# Shaping a minibinder for an FHA domain protein

The target is an FHA domain-containing protein from Comamonas, and the sequence shown may be just one domain of it. The binding site spans several beta strands, nearby loops and a short helical stretch, mixing nonpolar side chains with charged ones.

Target sequence: MLPEIVVTHKASAEPRSITLQEGFTTFGRFRESVICLNDPGVSRDHGAFSLRFGVLVIEDHHSLNGVVMDGIKVKRKVLHSGDRLNVGPFEIYVKSGSVDPLAIAGNEGQAA

Starting minibinder, 73 residues: SEEERREERRRFMEIVREMTRDVEPLIRRGAGTMSIAELSRKSGIDERSLKTLIRLLREFEEEEEEEEEEEQQ

Backbone model:
Amino acid sequence: MLPEIVVTHKASAEPRSITLQEGFTTFGRFRESVICLNDPGVSRDHGAFSLRFGVLVIEDHHSLNGVVMDGIKVKRKVLHSGDRLNVGPFEIYVKSGSVDPLAIAGNEGQAA
Amino acid sequence: SEEERREERRRFMEIVREMTRDVEPLIRRGAGTMSIAELSRKSGIDERSLKTLIRLLREFEEEEEEEEEEEQQ
Repeated sequence: MLPEIVVTHKASAEPRSITLQEGFTTFGRFRESVICLNDPGVSRDHGAFSLRFGVLVIEDHHSLNGVVMDGIKVKRKVLHSGDRLNVGPFEIYVKSGSVDPLAIAGNEGQAA
Repeated sequence: SEEERREERRRFMEIVREMTRDVEPLIRRGAGTMSIAELSRKSGIDERSLKTLIRLLREFEEEEEEEEEEEQQ
């Protein structure tokens, strides 16, 4: 199942659900970003999500305000379900993230 | 296309290598050098995530070796 994030601007409180696709998904204030976060607190090319092999990674592209998780700026981070992070005034909640390696076989209980 | 998928995979694995840069030489030198807990502390990556990244690095290296050997084409 593809990862899903919920993006909420602190001032708006209207959440936006986004299903992330295989490959790169750019985000930033730039209109050409795949996820456009239109706010001065977001850099033009702020970062990207990368999804492959069931692993979801977020990267910071040398943004001014960074990608913040638990109050700490992160450069690159593997994202799991339940993770929360901030990009400027936006909160990004990872509703479903990277697949647990042990769970790949465990989804079926016993392999056929 | 298949070429585009291979390029995206290589880009992703470059990200993985950068995330694991501080511990990659220890991983490549062989099993038993350090525990997953020690590697986690050195890299700053949680143990669960690190296990996934190590597996991906090994699988990617195996794929590169297969490609370099050139199957009869």

Every structure and outcome here reflects how a predictive model sees the interface; none comes from an experiment. Each candidate makes one or more swaps in the best design so far, called the reference, and is compared with it.

## 1. Asp46Tyr

Binder Asp46 sits in a loop and only grazes target Lys77 and His80. What happens when a tyrosine takes its place?

Result: The candidate ranks worse and is set aside. The model cannot place it reliably, so there are no new contacts to read. The acid may offer a useful attraction to target Lys77, or the ring may fit poorly.

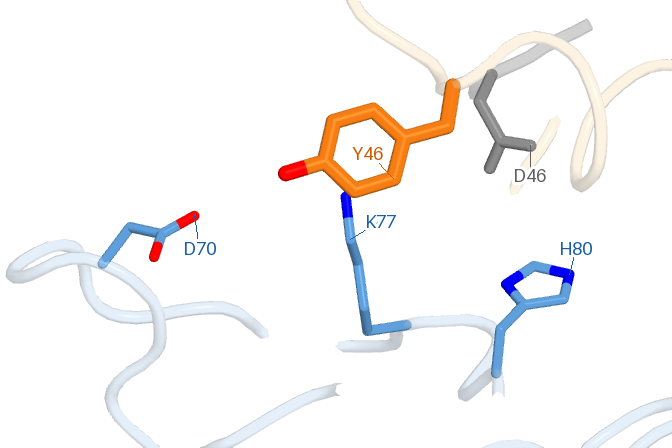
Asp46Tyr near target Asp70, Lys77 and His80, with the old side chain gray, the new one orange and target residues blue. Throughout, dashed lines are the polar contacts of just the one model drawn; the discussion ignores those that don't recur across predictions.

## 2. Leu56Arg

On binder helix 4, Leu56 rests against target Phe53 and Val55. How does a long, charged arginine fare here?

Result: Predicted affinity decreases sharply, and the reference stays. No dependable binding arrangement emerges. A likely reason is the cost of pulling a charge out of water and setting it against nonpolar side chains.

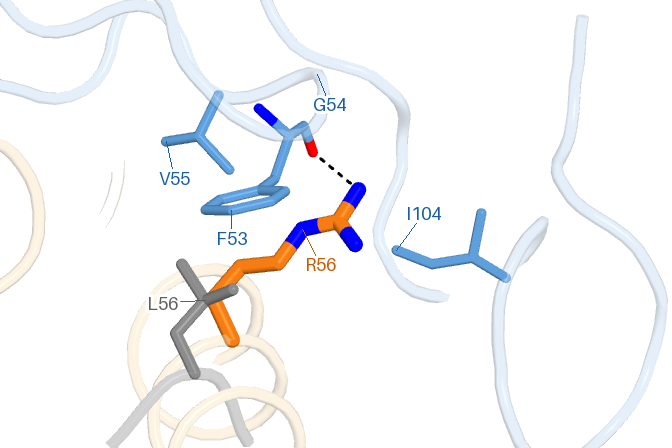
Leu56Arg with target Phe53, Gly54, Val55 and Ile104.

## 3. Glu8Lys

Glu8, on binder helix 1, makes only glancing contact with target Gly23 and Arg52. What does reversing its charge do?

Result: This is a predicted loss, so Glu8 remains. The candidate's position on the target is uncertain, but repulsion between the lysine and target Arg52 is plausible, since charges act beyond touching distance.

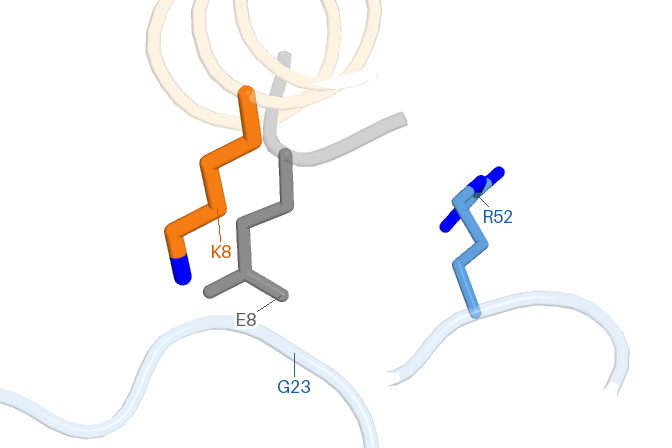
Glu8Lys beside target Gly23 and Arg52.

## 4. Leu53Trp

Binder Leu53, on helix 4, lies against target Val78. Tryptophan is also hydrophobic but much larger. How does the swap compare?

Result: By the model, the candidate is far less likely to bind, and it is dropped. It has no well-defined placement. The rigid double ring probably needs more room than exists between the helix and the target strand.

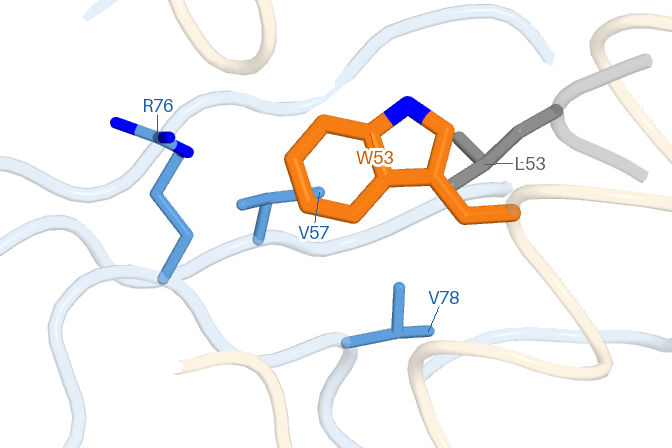
Leu53Trp with target Val57, Arg76 and Val78.

## 5. Phe12Ile

From binder helix 1, Phe12 contacts target Ser50, Arg52, Phe53, Val55 and Val57. What follows if it becomes isoleucine?

Result: The predicted loss is large, and Phe12 stays. The model settles on no trustworthy complex. A shorter, branched side chain presumably cannot fill the space that the flat ring occupies, even though both are nonpolar.

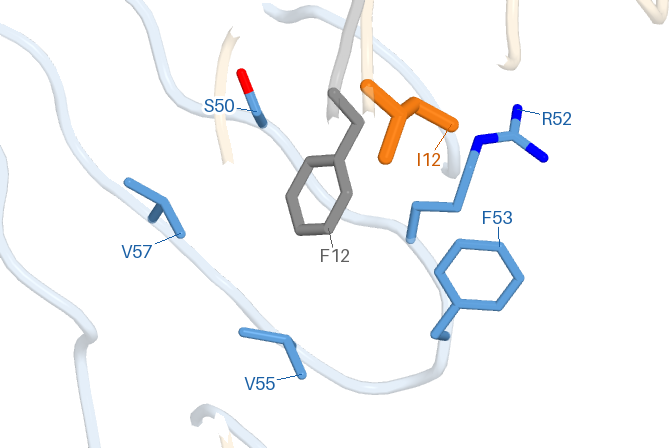
Phe12Ile, overlaid on the earlier design's pose, with target Ser50, Arg52, Phe53, Val55 and Val57.

## 6. Glu8Leu

Binder Glu8 again, at the fringe of target Gly23 and Arg52: what does an uncharged leucine do here?

Result: Predicted affinity is about unchanged, and the reference stands. Leucine leans on target Gly23 and Phe24. This nonpolar contact may make up for the missing acid, without the repulsion suspected for lysine.

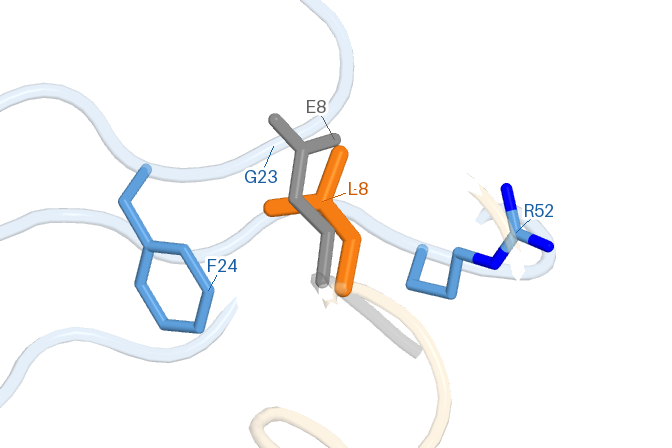
Glu8Leu near target Gly23, Phe24 and Arg52.

## 7. Thr52Leu

Thr52, on binder helix 4, touches target Pro101. What comes of exchanging this small polar residue for leucine?

Result: Predicted affinity increases greatly, and this candidate becomes the reference. Leu52 meets target Val55 and Asp100. Elsewhere, binder Arg48 gains a hydrogen bond to target His80, binder Arg55 reaches target Leu102, and binder Phe60 meets target Phe53. Leucine has more nonpolar reach than threonine and favors helices more, so it may seat the whole helix better.

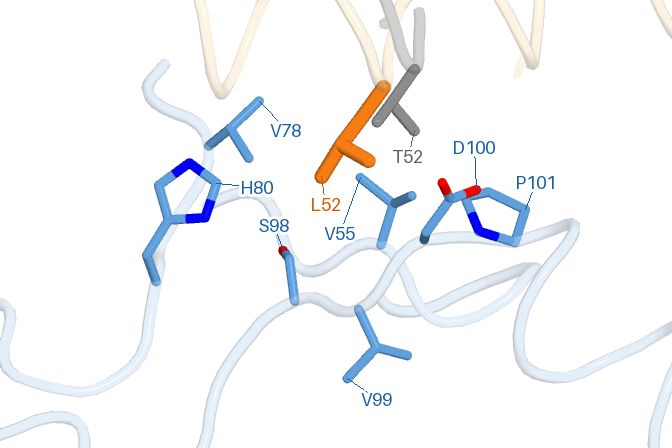
Thr52Leu among target Val55, Val78, His80, Asp100 and Pro101.

## 8. Phe60Thr

Binder Phe60, farther along helix 4, now lies against target Phe53. How does a threonine compare with the ring?

Result: The two designs rank about equally, so Phe60 is kept. Threonine makes no lasting contact with the target, which suggests that the ring's contact contributes little.

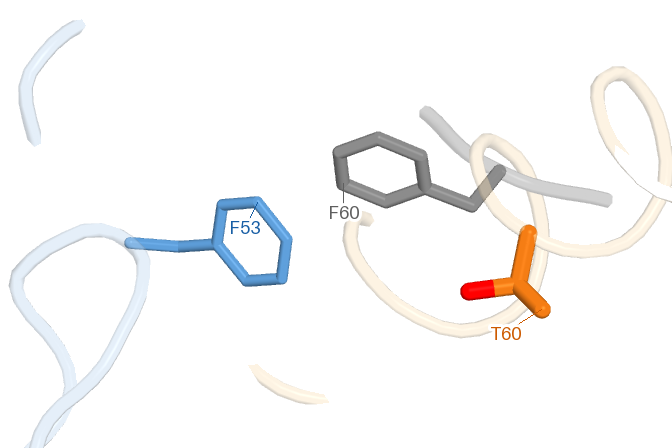
Phe60Thr beside target Phe53.

## 9. Ser49Asp

Ser49, on binder helix 4, touches target Val78 and hydrogen-bonds to target His80. What is the effect of placing an acid here?

Result: The swap is expected to reduce affinity and is not kept. Aspartate preserves both contacts and adds a salt bridge to target Lys77, while binder Arg55 gains target Pro101. However, binder Arg9 and Phe12 lose target Phe53, and Phe12 also loses target Val55. The new charge pair may shift the binder at the expense of helix 1.

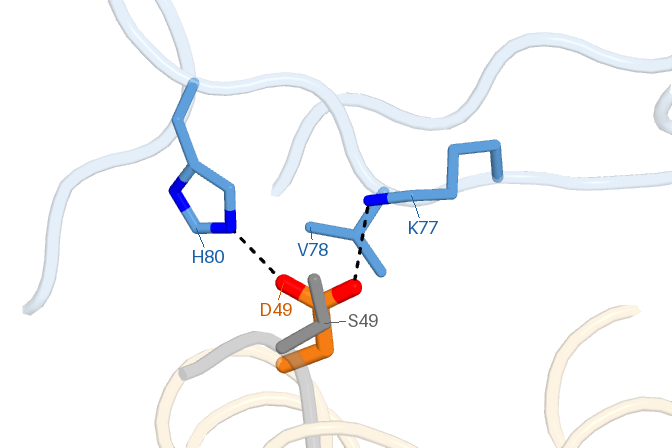
Ser49Asp with target Lys77, Val78 and His80.

## 10. Arg55Tyr

Binder Arg55, on helix 4, forms a salt bridge with target Asp100 and touches target Leu102. What changes with tyrosine?

Result: There is no clear predicted gain or loss, and Arg55 stays. Tyrosine finds no steady partner, while binder Leu52 picks up target Pro101. The salt bridge may be worth little, as is common when water competes for the charges.

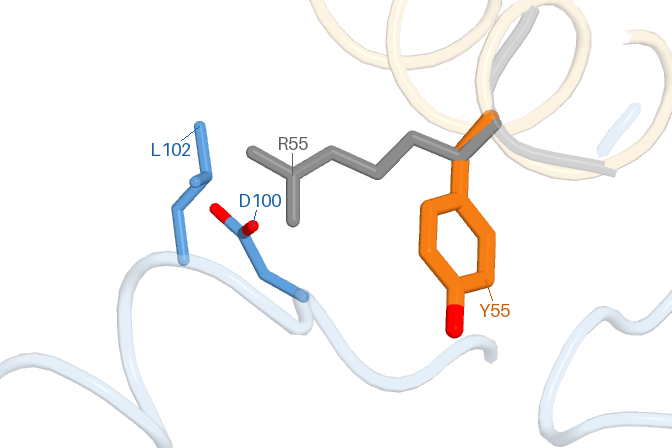
Arg55Tyr near target Asp100 and Leu102.

## 11. Leu52Phe

Binder Leu52 sits against target Val55 and Asp100. How does a larger, aromatic side chain fare?

Result: Predicted affinity holds about level, and leucine remains. The ring contacts target Val55, His80, Ser98, Val99, Asp100 and Pro101, but binder Phe12 loses target Phe53 and Val55. Wider contact on one helix seems to be offset by poorer contact on the other.

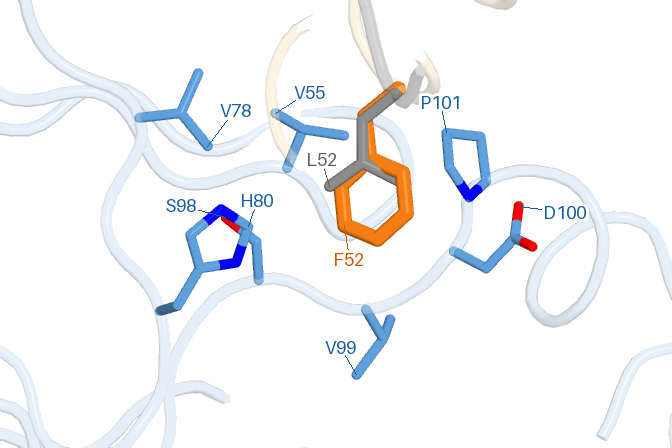
Leu52Phe among target Val55, His80, Ser98, Val99, Asp100 and Pro101.

## 12. Ser49Asp and Leu52Thr

Binder Ser49 contacts target Val78 and His80, while binder Leu52 contacts target Val55 and Asp100. What if the first becomes aspartate and the second returns to threonine?

Result: The candidate ranks far worse, and neither swap is kept. Asp49 holds serine's contacts and again pairs with target Lys77. Thr52 touches only target Val55, and binder Phe60 loses target Phe53. Ser49Asp alone gives a smaller predicted loss, so the extra drop points to the removal of leucine.

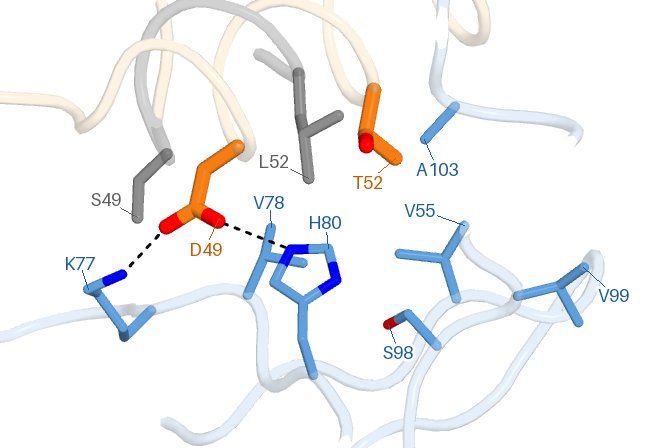
Ser49Asp and Leu52Thr with target Val55, Lys77, Val78 and His80.

## 13. Glu24Leu and Glu59Leu

Glu24, on binder helix 2, has no stable contact with the target, and Glu59, on binder helix 4, just brushes target Leu102. What happens when both become leucine?

Result: The pair brings a predicted gain and makes the new reference. Leu24 still has no steady target partner, whereas Leu59 settles against target Phe53. Nonpolar cover for that ring is a plausible cause, but neither swap is tried alone, so the credit cannot be assigned.

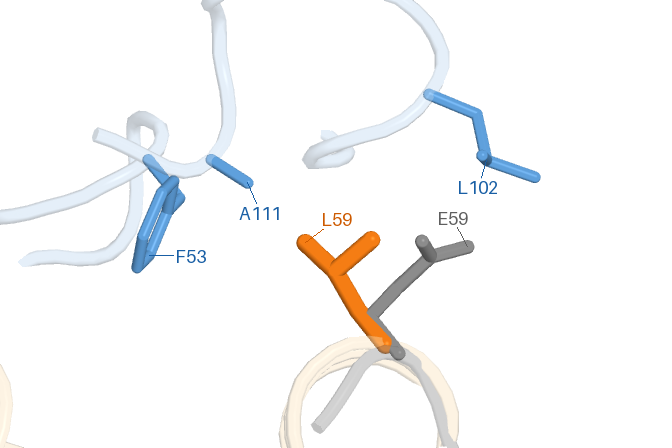
Glu59Leu with target Phe53, Leu102 and Ala111.

## 14. Phe60Ala

Binder Phe60 now shares target Phe53 with its neighbor Leu59. What does trimming Phe60 to alanine do?

Result: By the model, binding is about as likely as before, and the reference is unchanged. Alanine makes no persistent target contact. As with threonine, the ring at this position appears dispensable.

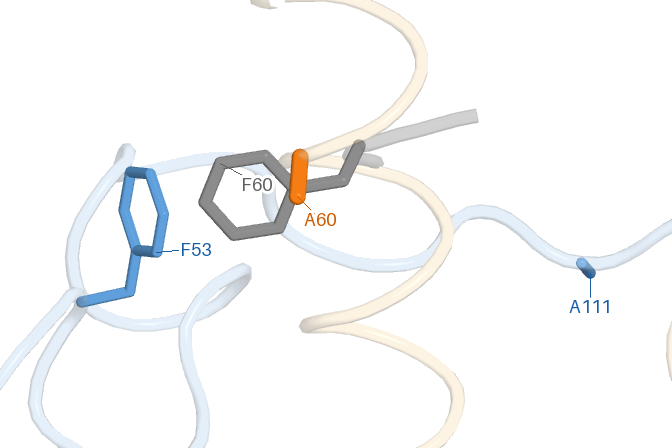
Phe60Ala near target Phe53 and Ala111.

## 15. Arg9Asp

Arg9, on binder helix 1, lies along target Arg52 and Phe53. How does a short side chain of opposite charge compare?

Result: The ranking hardly moves, so Arg9 stays. Aspartate forms a salt bridge with target Arg52 but no longer rests on target Phe53. The two effects may roughly cancel.

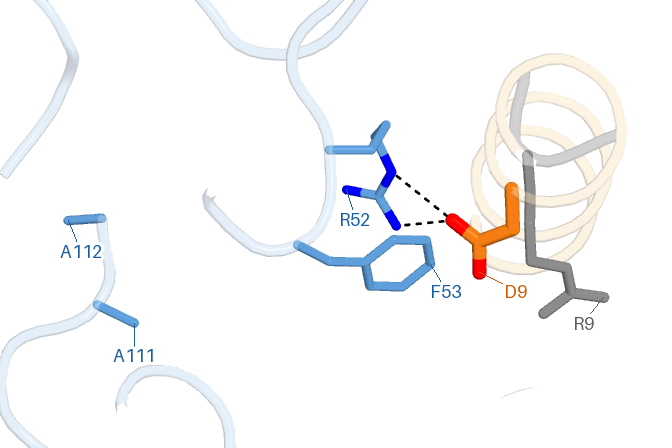
Arg9Asp with target Arg52, Phe53, Ala111 and Ala112.

## 16. Leu56Ala

In the reference, binder Leu56 touches target Phe53, Val55 and Pro101. What follows when it shrinks to alanine?

Result: The swap is expected to enhance affinity and joins the reference. Ala56 touches only target Phe53. Binder Met13 and Glu63 also reach that ring now, and binder Glu8 gains a salt bridge to target Arg52. Meanwhile, binder Leu52 loses target Val55, and binder Arg55 loses target Asp100. A small side chain may let both helices settle around target Phe53, which would also fit the large predicted loss with bulky, charged arginine.

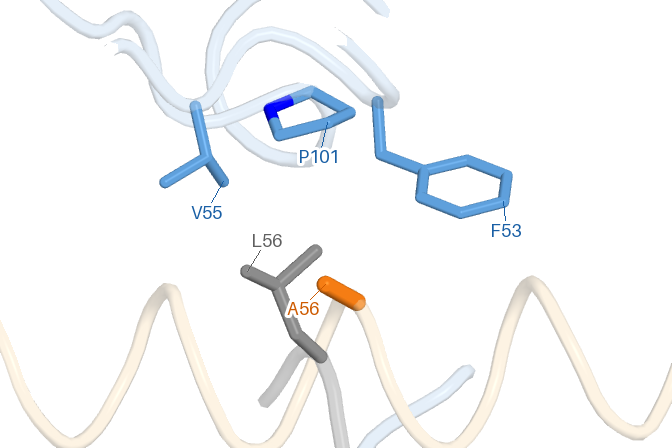
Leu56Ala beside target Phe53, Val55 and Pro101.

## 17. Arg11Lys and Leu53Val

Binder Arg11, on helix 1, rests on target Phe24, and binder Leu53 on target Val78. What comes of two swaps that each preserve chemical class, to lysine and valine?

Result: Predicted affinity decreases steeply, and both are discarded. Lysine still meets target Phe24, but valine scarcely reaches target Val78. Binder Glu8 loses its salt bridge to target Arg52, and binder Arg9 and Phe12 lose target Phe53. Valine may be too short where tryptophan seems too large, although the lysine could share responsibility.

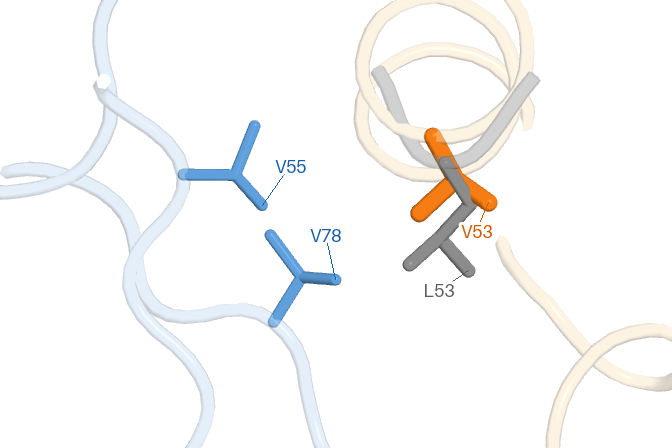
Leu53Val with target Val55 and Val78.

## 18. Lys51Arg

Lys51, on binder helix 4, has no regular partner on the target. What does arginine do in its place?

Result: The candidate ranks about the same, and Lys51 stays. Arginine finds no steady contact either, so the swap probably leaves the interface as it is.

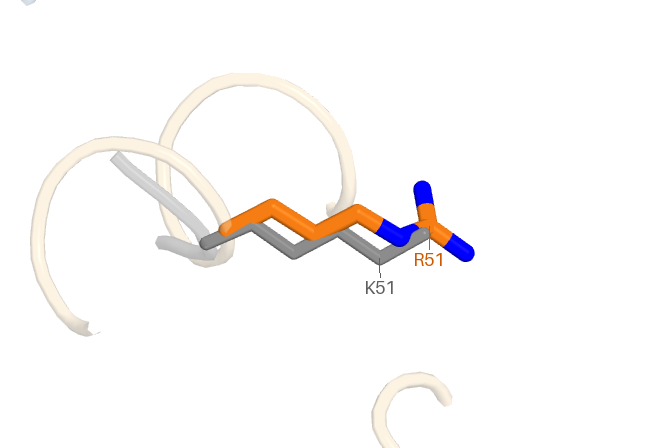
Lys51Arg, with no target residue close enough to be drawn.

## What this target wants from a binder

The best design overall is candidate 16, which carries Glu24Leu, Thr52Leu, Leu56Ala and Glu59Leu. It ranks far better than the start, and its interface is predicted with confidence.

Final sequence: SEEERREERRRFMEIVREMTRDVLPLIRRGAGTMSIAELSRKSGIDERSLKLLIRALRLFEEEEEEEEEEEQQ

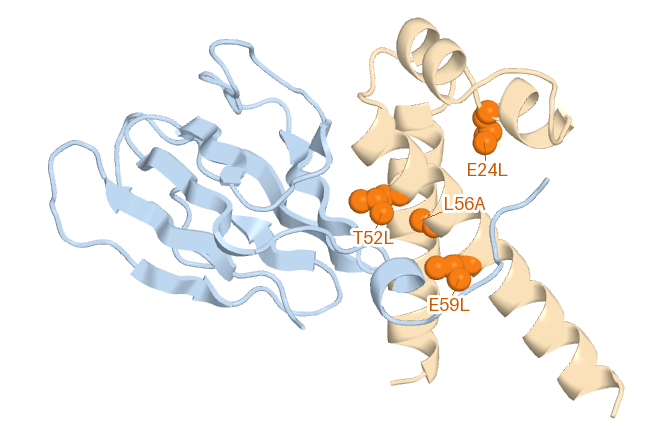
The whole final complex, with the target pale blue, the binder pale orange and side chains that differ from the start as orange spheres.

The predictions favor a closely fitted, nonpolar interface carried by binder helices 1 and 4. On helix 1, they prefer phenylalanine to isoleucine at position 12, against target Ser50, Arg52, Phe53, Val55 and Val57. Binder Ile15 and Met19 extend that face, though neither is varied.

On helix 4, they favor a sizable hydrophobic residue at binder position 52, either leucine or phenylalanine, and leucine at position 53 against target Val78. Position 56 does best with a small alanine, as part of a group of side chains around target Phe53. Leucine at binder position 59 joins that group, but is supported only together with Glu24Leu. At binder position 49, serine, hydrogen-bonded to target His80, is preferred to aspartate. Binder positions 9, 51, 55 and 60 tolerate the swaps tried.

The predictions argue against lysine at binder position 8 near target Arg52, tyrosine at binder position 46, tryptophan at 53 and arginine at 56. They also give no reward for an added salt bridge or broader contact when it comes with a poorer fit for binder Phe12.